Student: What is the target?

Tutor: A STAS/SEC14 domain-containing protein from Hymenobacteraceae, possibly just one domain of it. The site spans a helix end and neighbouring strands and loops.

Student: Here is the target sequence: MNIFHNSFIKLDYEPTTDVLSVNMPTVNVVNMSEVKHTLEIIVEHVRSYDVKRLLVDARKTEIEIDEDIYTAIVSEFSRSLMATRLQKVARIVSSSTVRENVVKKVYGENKLTLEFKNFTDIAPAMEWLVQRER

And the starting 85-residue minibinder: SEAEDRFERLAERYHRPQAEEYSRLTGGVDDEELDRRFDGLFRKAFYRVLARYSGEDADPQEMFEEFKELLDDDIDDLFAFLRRQ

Folding the sequences together gives this model.
């Protein structure tokens, strides 16, 4: 079900699988403050619905800002998510996405309370997300 | 459906006093956030029950009992998590 939308993103939540889905926009200097606000909106809905599984579709997302600035944005988002009860994050990326290493580095450098994986297609991402947990 | 409408009316009247207890403990500082969390958990339990009984002639009272169990478990888990913070 759609639980939030604006001109920038839509949040779709499936309570039976406990998966929150979002399509991420392109990040550039012009929209960077809106993107940061969008990430805060995502965290707020993860918190309020006690979401356990997040699907981030970034296949059409292009990163047109400095890598160090993008790393700071991703790091803050990651820290905010780790303060929730979120367990799994699946990110869908284009095989040509240059910024893949930044997100992987952020999640790889911290000892995370959640699992993170990149995928190139939705079906395997959903399959991994809905696997039973202990 | 008629069963879904009757279930909805039962669910909307269900109220847990633990929200009031949390508000007293925090002095009302996080009341808006707590309200959002309870609303989120309510919707989560409600739509899980609707999906389970979708396309069937279901008993609204049975749907309501399952809704209460799901919501109460999630509220208990939330309070356990908050106490550890």
């Amino acid at each position: 079900m759609n639980i939030f939308h604006n001109s920038f993103i839509k949040l779709d939540y499936e309570p039976t699988t406990d998966v929150l889905s979002v399509n991420m926009p392109t990040v550039n200097v012009v929209n960077m403050s809106e993107v940061k606000h969008t990430l805060e909106i995502i965290v707020e809905h993860v918190r309020s619905y006690d979401v356990k599984r997040l699907l981030v579709d970034a296949r059409k997302t292009e990163i047109e800002i400095d890598e160090d600035i993008y790393t700071a944005i991703v790091s803050e988002f990651s820290r905010s998510l780790m303060a929730t009860r979120l367990q799994k994050v699946a990110r869908i990326v284009s095989s040509s996405t240059v910024r893949e290493n930044v997100v992987k580095k952020v999640y790889g450098e911290n000892k995370l309370t959640l699992e993170f994986k990149n995928f190139t297609d939705i079906a395997p991402a959903m399959e991994w997300l809905v696997q039973r947990e202990r | 459906s008629e069963a879904e409408d009757r279930f909805e009316r039962l669910a909307e009247r269900y109220h847990r006093p633990q929200a009031e207890e949390y508000s007293r403990l925090t002095g009302g500082v996080d009341d808006e956030e707590l309200d959002r969390r309870f609303d989120g958990l309510f919707r989560k339990a409600f739509y899980r029950v609707l999906a389970r009984y979708s396309g069937e002639d279901a008993d609204p009272q049975e749907m309501f009992e399952e809704f209460k169990e799901l919501l109460d478990d999630d509220i208990d888990d939330l309070f356990a998590f908050l106490r550890r913070q």

Tutor: All structures and binding effects here are predicted, not measured. Mutations are in the binder, and each candidate is compared with the parent sequence, the best design so far.

Student: Lys44 touches target Tyr13, pairs with Asp18 and hydrogen-bonds to the backbone of Tyr49 and Asp50. Tyr47 rests on target Met1 and Pro15. Should K44Y/Y47R be avoided?

Tutor: Yes, predicted binding drops sharply, with no reliable docking. Tyrosine probably cannot replace lysine's charged network, though either mutation could contribute.

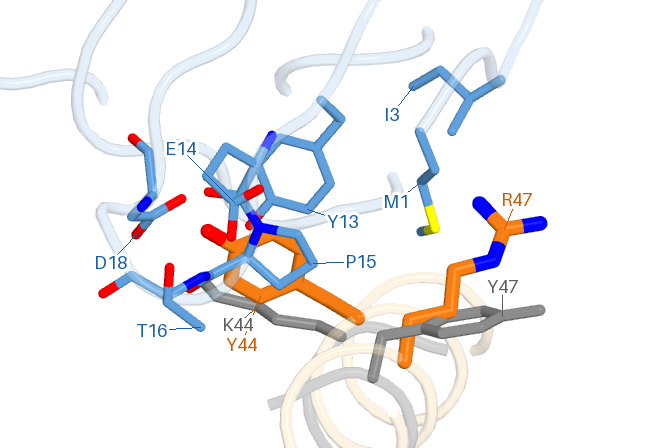
K44Y/Y47R overlaid on the parent pose near target Tyr13, Pro15 and Asp18, with old side chains gray, new ones orange and target residues blue. These views use one predicted model apiece and draw its polar contacts as dashes; the text follows the consensus of the predictions, so the two can differ.

Student: Glu33 pairs with target Arg47, and Leu41 grazes target Ser48, Tyr49 and Asp50. Does E33D/L41A gain or lose affinity?

Tutor: It loses much predicted affinity, and its placement becomes uncertain. Both side chains shorten, perhaps sacrificing reach and packing.

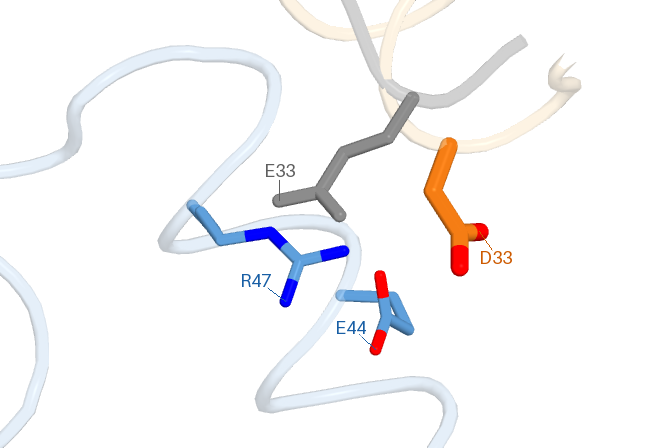
E33D beside target Glu44 and Arg47.

Student: Neither Asp59 nor Leu78 steadily touches the target. With D59S/L78V, should we expect improvement?

Tutor: Yes, improvement is expected. Val78 now meets target Asp50, while Ser59 makes no steady contact. The shorter, branched valine may fit better, though its effect isn't isolated. This becomes the parent sequence.

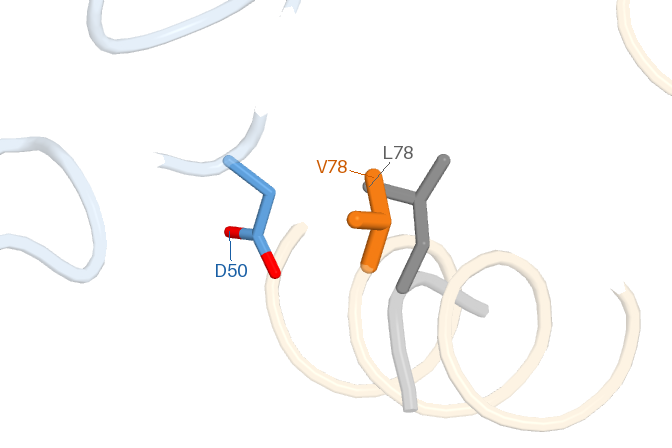
L78V beside target Asp50.

Student: Gly40 skims target Ser48 and Tyr49, and Phe81 lies against target Ala83, Thr84 and Arg85. Should G40V/F81R be avoided?

Tutor: Yes, modelled binding falls steeply, without a dependable pose. Valine may crowd the gap glycine leaves, and arginine could repel target Arg85.

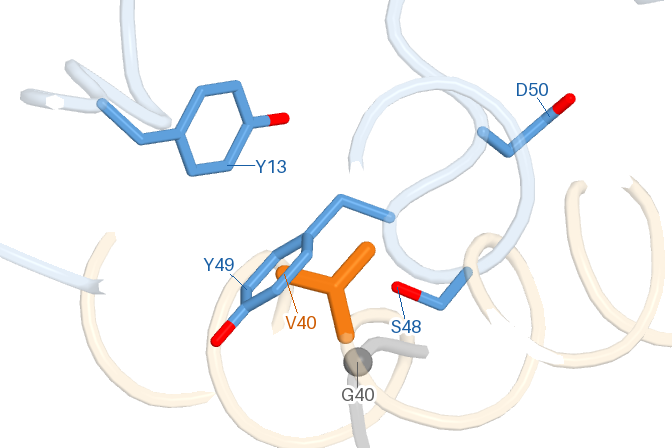
G40V overlaid on the parent pose near target Ser48, Tyr49 and Asp50.

Student: Tyr47 covers target Met1 and Pro15, and Phe81 the target's Ala83–Arg85 stretch. Does Y47R/F81H gain or lose affinity?

Tutor: It loses heavily in the prediction. Binder Arg47 keeps both contacts and Glu33 gains a salt bridge to target Arg47, but His81 retains only target Arg85. More polar side chains probably cover these patches poorly.

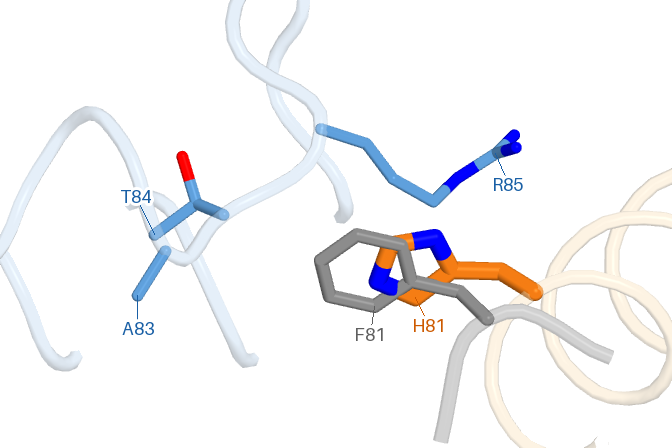
F81H beside target Ala83, Thr84 and Arg85.

Student: Arg37 leans on target Arg47 and Ser48, despite the like charge, and Tyr47 on target Met1 and Pro15. Should we expect R37M/Y47H to help?

Tutor: No, expect a decline. His47 keeps its partners, but Met37 only brushes the target. Lost packing may outweigh the relief from repulsion.

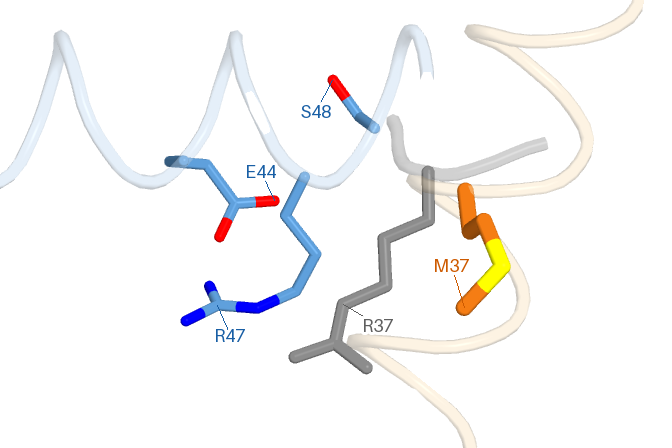
R37M beside target Glu44, Arg47 and Ser48.

Student: Leu41 now shares a backbone hydrogen bond with target Ser48, and Asp77 pairs with target Arg85. Should L41I/D77Q be avoided?

Tutor: Yes, computed binding drops greatly. Ile41 keeps the backbone bond and Gln77 hydrogen-bonds to target Arg85. Binder Asp74 also pairs with that arginine, and binder Arg48 bonds to target Pro15's backbone. These contacts don't explain the loss.

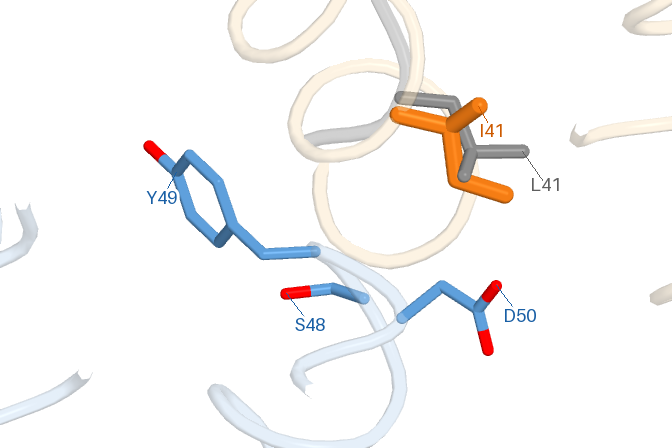
L41I beside target Ser48, Tyr49 and Asp50.

Student: Leu41 bonds to target Ser48, and Val78 touches target Asp50. Does L41A/V78L gain or lose affinity?

Tutor: It loses much predicted affinity and has no trustworthy pose. Alanine can make the same backbone bond, so lost bulk or the return to Leu78 may matter.

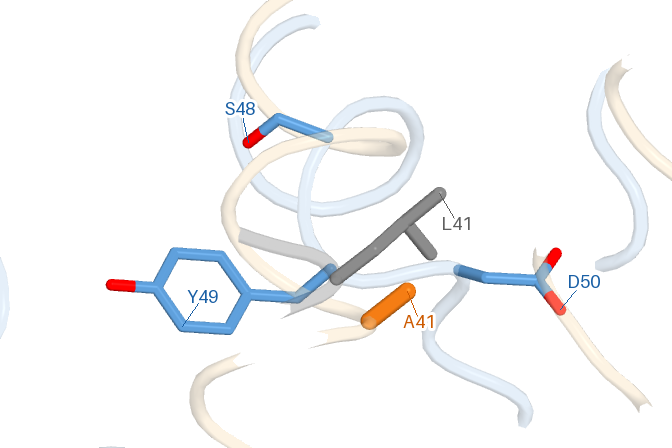
L41A overlaid on the parent pose near target Ser48, Tyr49 and Asp50.

Student: Arg43 lies against target Tyr49 and hydrogen-bonds to it, while Phe81 covers target Ala83–Arg85. Should we expect R43K/F81M to help?

Tutor: No, expect a large decline, with docking unresolved. Charge and hydrophobicity survive, so shape may matter, perhaps the flat ring at 81.

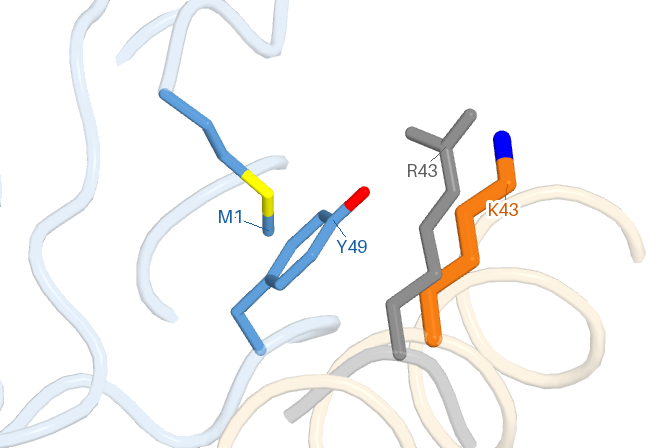
R43K beside target Met1 and Tyr49.

Student: Arg37 contacts target Arg47 and Ser48, and Asp74 sits near the like-charged target Asp50. Should R37M/D74F be avoided?

Tutor: Yes, predicted binding drops markedly. Met37 hardly reaches the target, and Phe74 finds no steady partner. Arg43 loses its bond to target Tyr49, and Phe81 leaves target Thr84. Removing repulsions apparently cannot repay lost contacts.

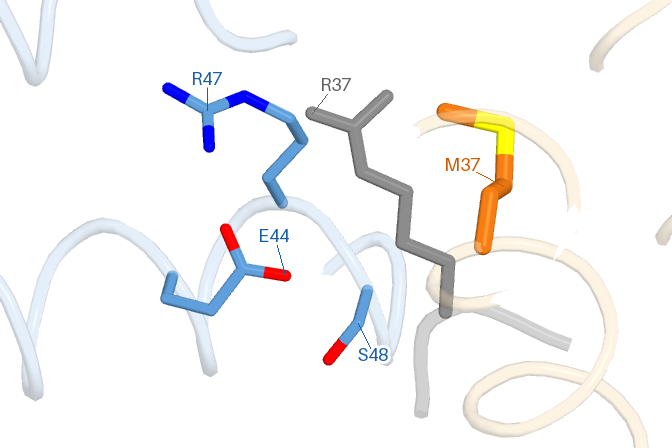
R37M near target Glu44, Arg47 and Ser48.

Student: Leu41 bonds to target Ser48, and Asp77 pairs with target Arg85. Does L41S/D77P gain or lose affinity?

Tutor: It loses badly in the model, with no convincing placement. Serine removes hydrophobic bulk, while proline removes the charge and may kink the fourth helix.

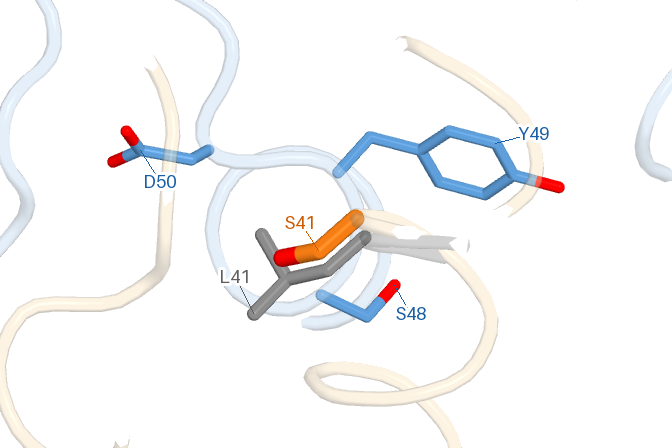
L41S overlaid on the parent pose near target Ser48, Tyr49 and Asp50.

Student: Leu41 and Val78 adjoin target Ser48 and Asp50, respectively. Should we expect L41M/V78A to help?

Tutor: No, expect a steep decline and an uncertain pose. Both remain nonpolar, suggesting this region needs particular shapes.

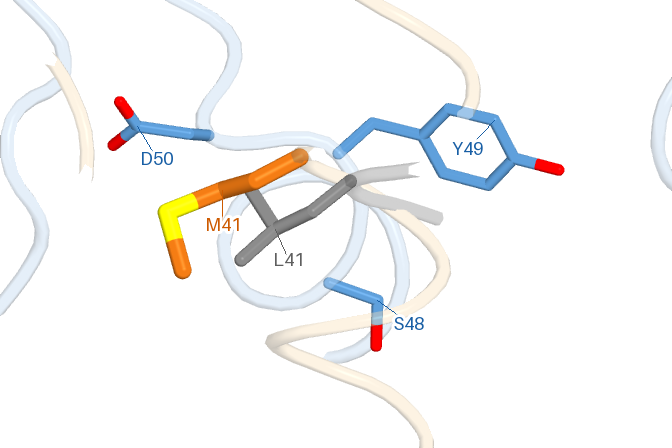
L41M beside target Ser48, Tyr49 and Asp50.

Student: Arg43 touches and hydrogen-bonds to target Tyr49, while Ile75 has no steady partner. Should R43V/I75V be avoided?

Tutor: No, it boosts predicted binding. Val43 gives up the hydrogen bond but nestles against both target Met1 and Tyr49, which plausibly suit a compact nonpolar group. Val75 makes no steady contact but could help indirectly. Both carry forward.

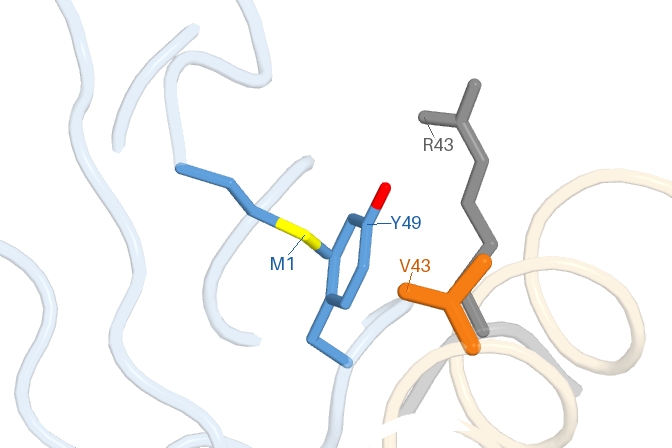
R43V beside target Met1 and Tyr49.

Student: Lys44 holds target Asp18 and the Tyr49–Asp50 backbone, and Phe81 touches target Thr84 and Arg85. Does K44Y/F81L gain or lose affinity?

Tutor: It loses greatly in the prediction, and no pose is reliable. Losing lysine's charge is again a suspect, as is losing the ring at 81.

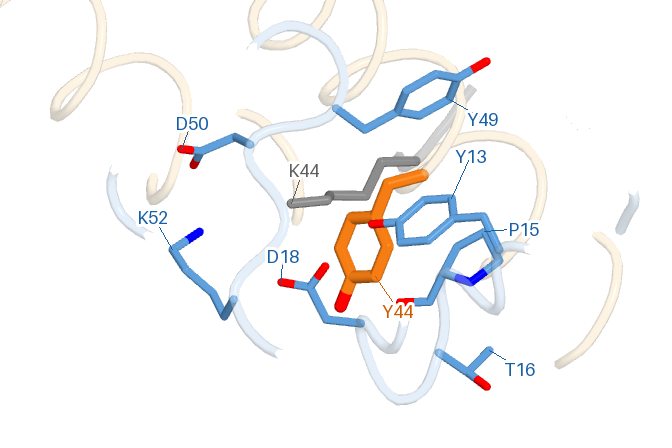
K44Y overlaid on the parent pose near target Tyr13, Asp18, Tyr49 and Asp50.

Student: Tyr47 rests on target Met1 and Pro15, and Phe81 on target Thr84 and Arg85. Should we expect Y47L/F81Y to help?

Tutor: No, expect a large decline. Leu47 keeps its partners, while Tyr81 keeps only target Arg85. Lys44 gains contact with target Tyr49, but Val43 leaves target Met1 and Asp77 nears the like-charged target Asp50. The binder may sit less snugly.

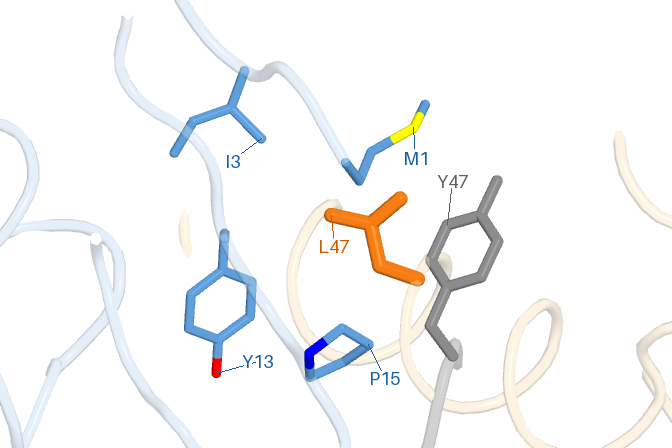
Y47L beside target Met1, Tyr13 and Pro15.

Student: Glu12 and Pro60 have no lasting target contacts. Should E12R/P60A be avoided?

Tutor: No, it improves modelled binding and becomes the parent sequence. Neither new residue steadily touches the target, so contacts don't explain it. Altered charge or helix stability might.

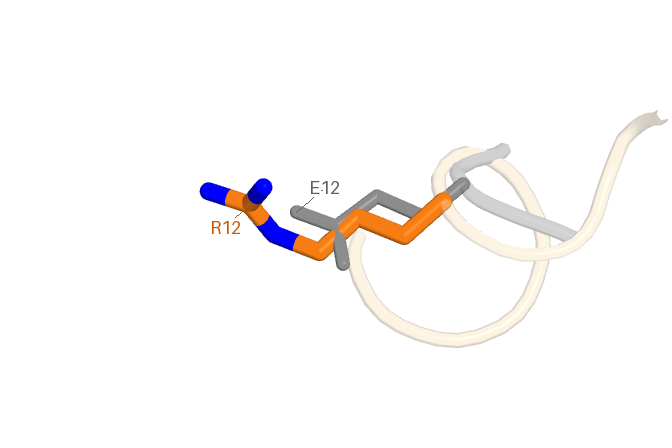
E12R, with no target residue close enough to draw.

Student: Tyr22 has no steady partner, and Phe81 covers target Ala83–Arg85. Does Y22R/F81Y gain or lose affinity?

Tutor: Neither; predicted affinity is about unchanged, so the parent sequence stays. Arg22 makes no steady contact. Tyr81 lies against target Arg85 and hydrogen-bonds to Ala83's backbone. Tyrosine seems tolerable here, which points to Y47L in the previous F81Y pairing, although the parent differed.

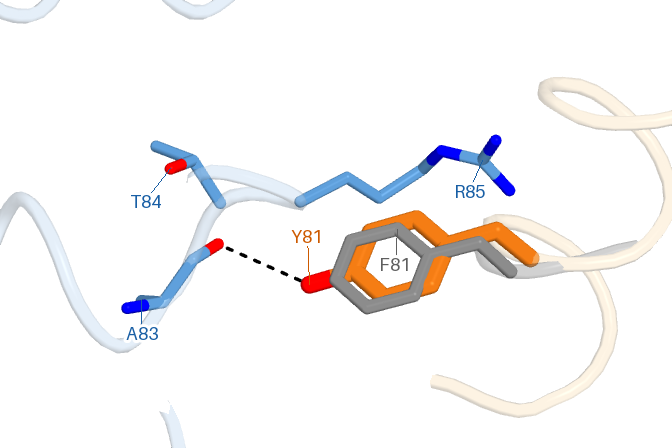
F81Y beside target Ala83, Thr84 and Arg85.

Student: Leu41 bonds to target Ser48, and Lys44 pairs with target Asp18. Should we expect L41E/K44Q to help?

Tutor: No, expect a severe decline, without credible docking. Glutamine cannot form the salt bridge, and glutamate may repel target Asp50.

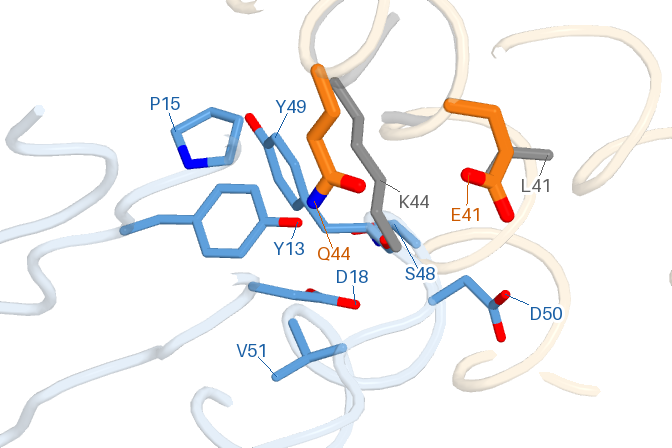
L41E/K44Q overlaid on the parent pose near target Asp18, Ser48, Tyr49 and Asp50.

Student: Arg36 touches and pairs with target Glu44, and Arg37 leans on target Arg47. Should R36N/R37P be avoided?

Tutor: Yes, computed binding plunges and the pose is uncertain. Asparagine lacks the charge, and proline probably distorts the third helix.

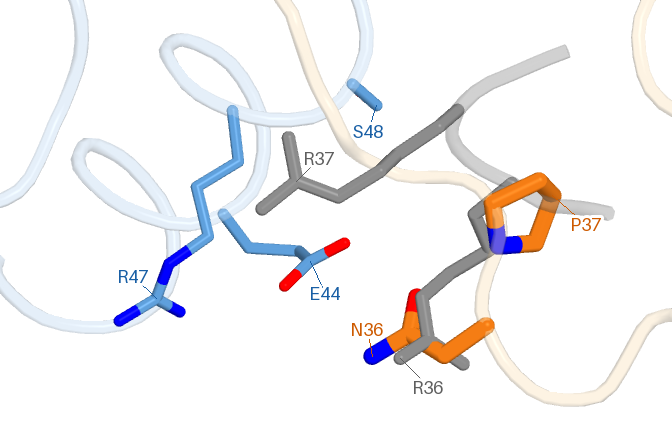
R36N/R37P overlaid on the parent pose near target Glu44, Arg47 and Ser48.

Student: Which design is best overall?

Tutor: The one combining D59S/L78V, R43V/I75V and E12R/P60A, predicted to bind far better than the start, with a confident interface. Its sequence is: SEAEDRFERLARRYHRPQAEEYSRLTGGVDDEELDRRFDGLFVKAFYRVLARYSGEDASAQEMFEEFKELLDDDVDDVFAFLRRQ

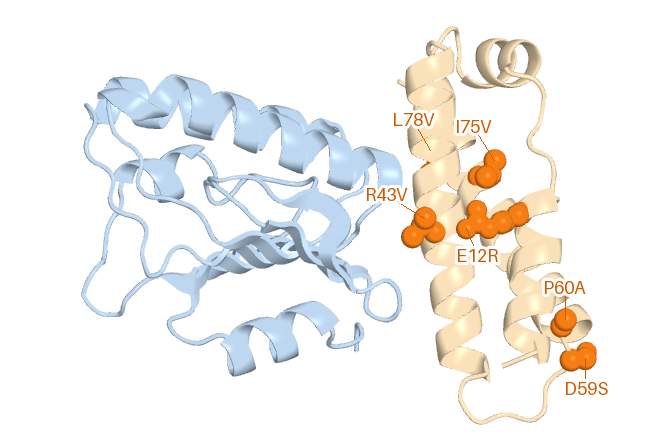
The final complex, with the target pale blue, the binder pale orange and side chains differing from the start as orange spheres.

Student: What does this target want from a binder?

Tutor: Mutations came in pairs, so individual preferences are inferred. On the third helix, the predictions favor positive side chains: Arg36 for target Glu44, and Lys44 and Arg48 for target Asp18, with the lysine also bonding to the Tyr49–Asp50 backbone. They favor long Arg37 against target Arg47, tiny Gly40 and Leu41 beside target Ser48, compact Val43 against target Met1 and Tyr49, and aromatic Tyr47 over target Met1 and Pro15.

On the fourth helix, they favor acidic Asp77 for target Arg85, Val78 against target Asp50, and phenylalanine or tyrosine at 81 along target Ala83–Arg85. They disfavor prolines within these helices, removing the charge at 44, replacing Leu41 or Tyr47, and giving up packing merely to separate like charges.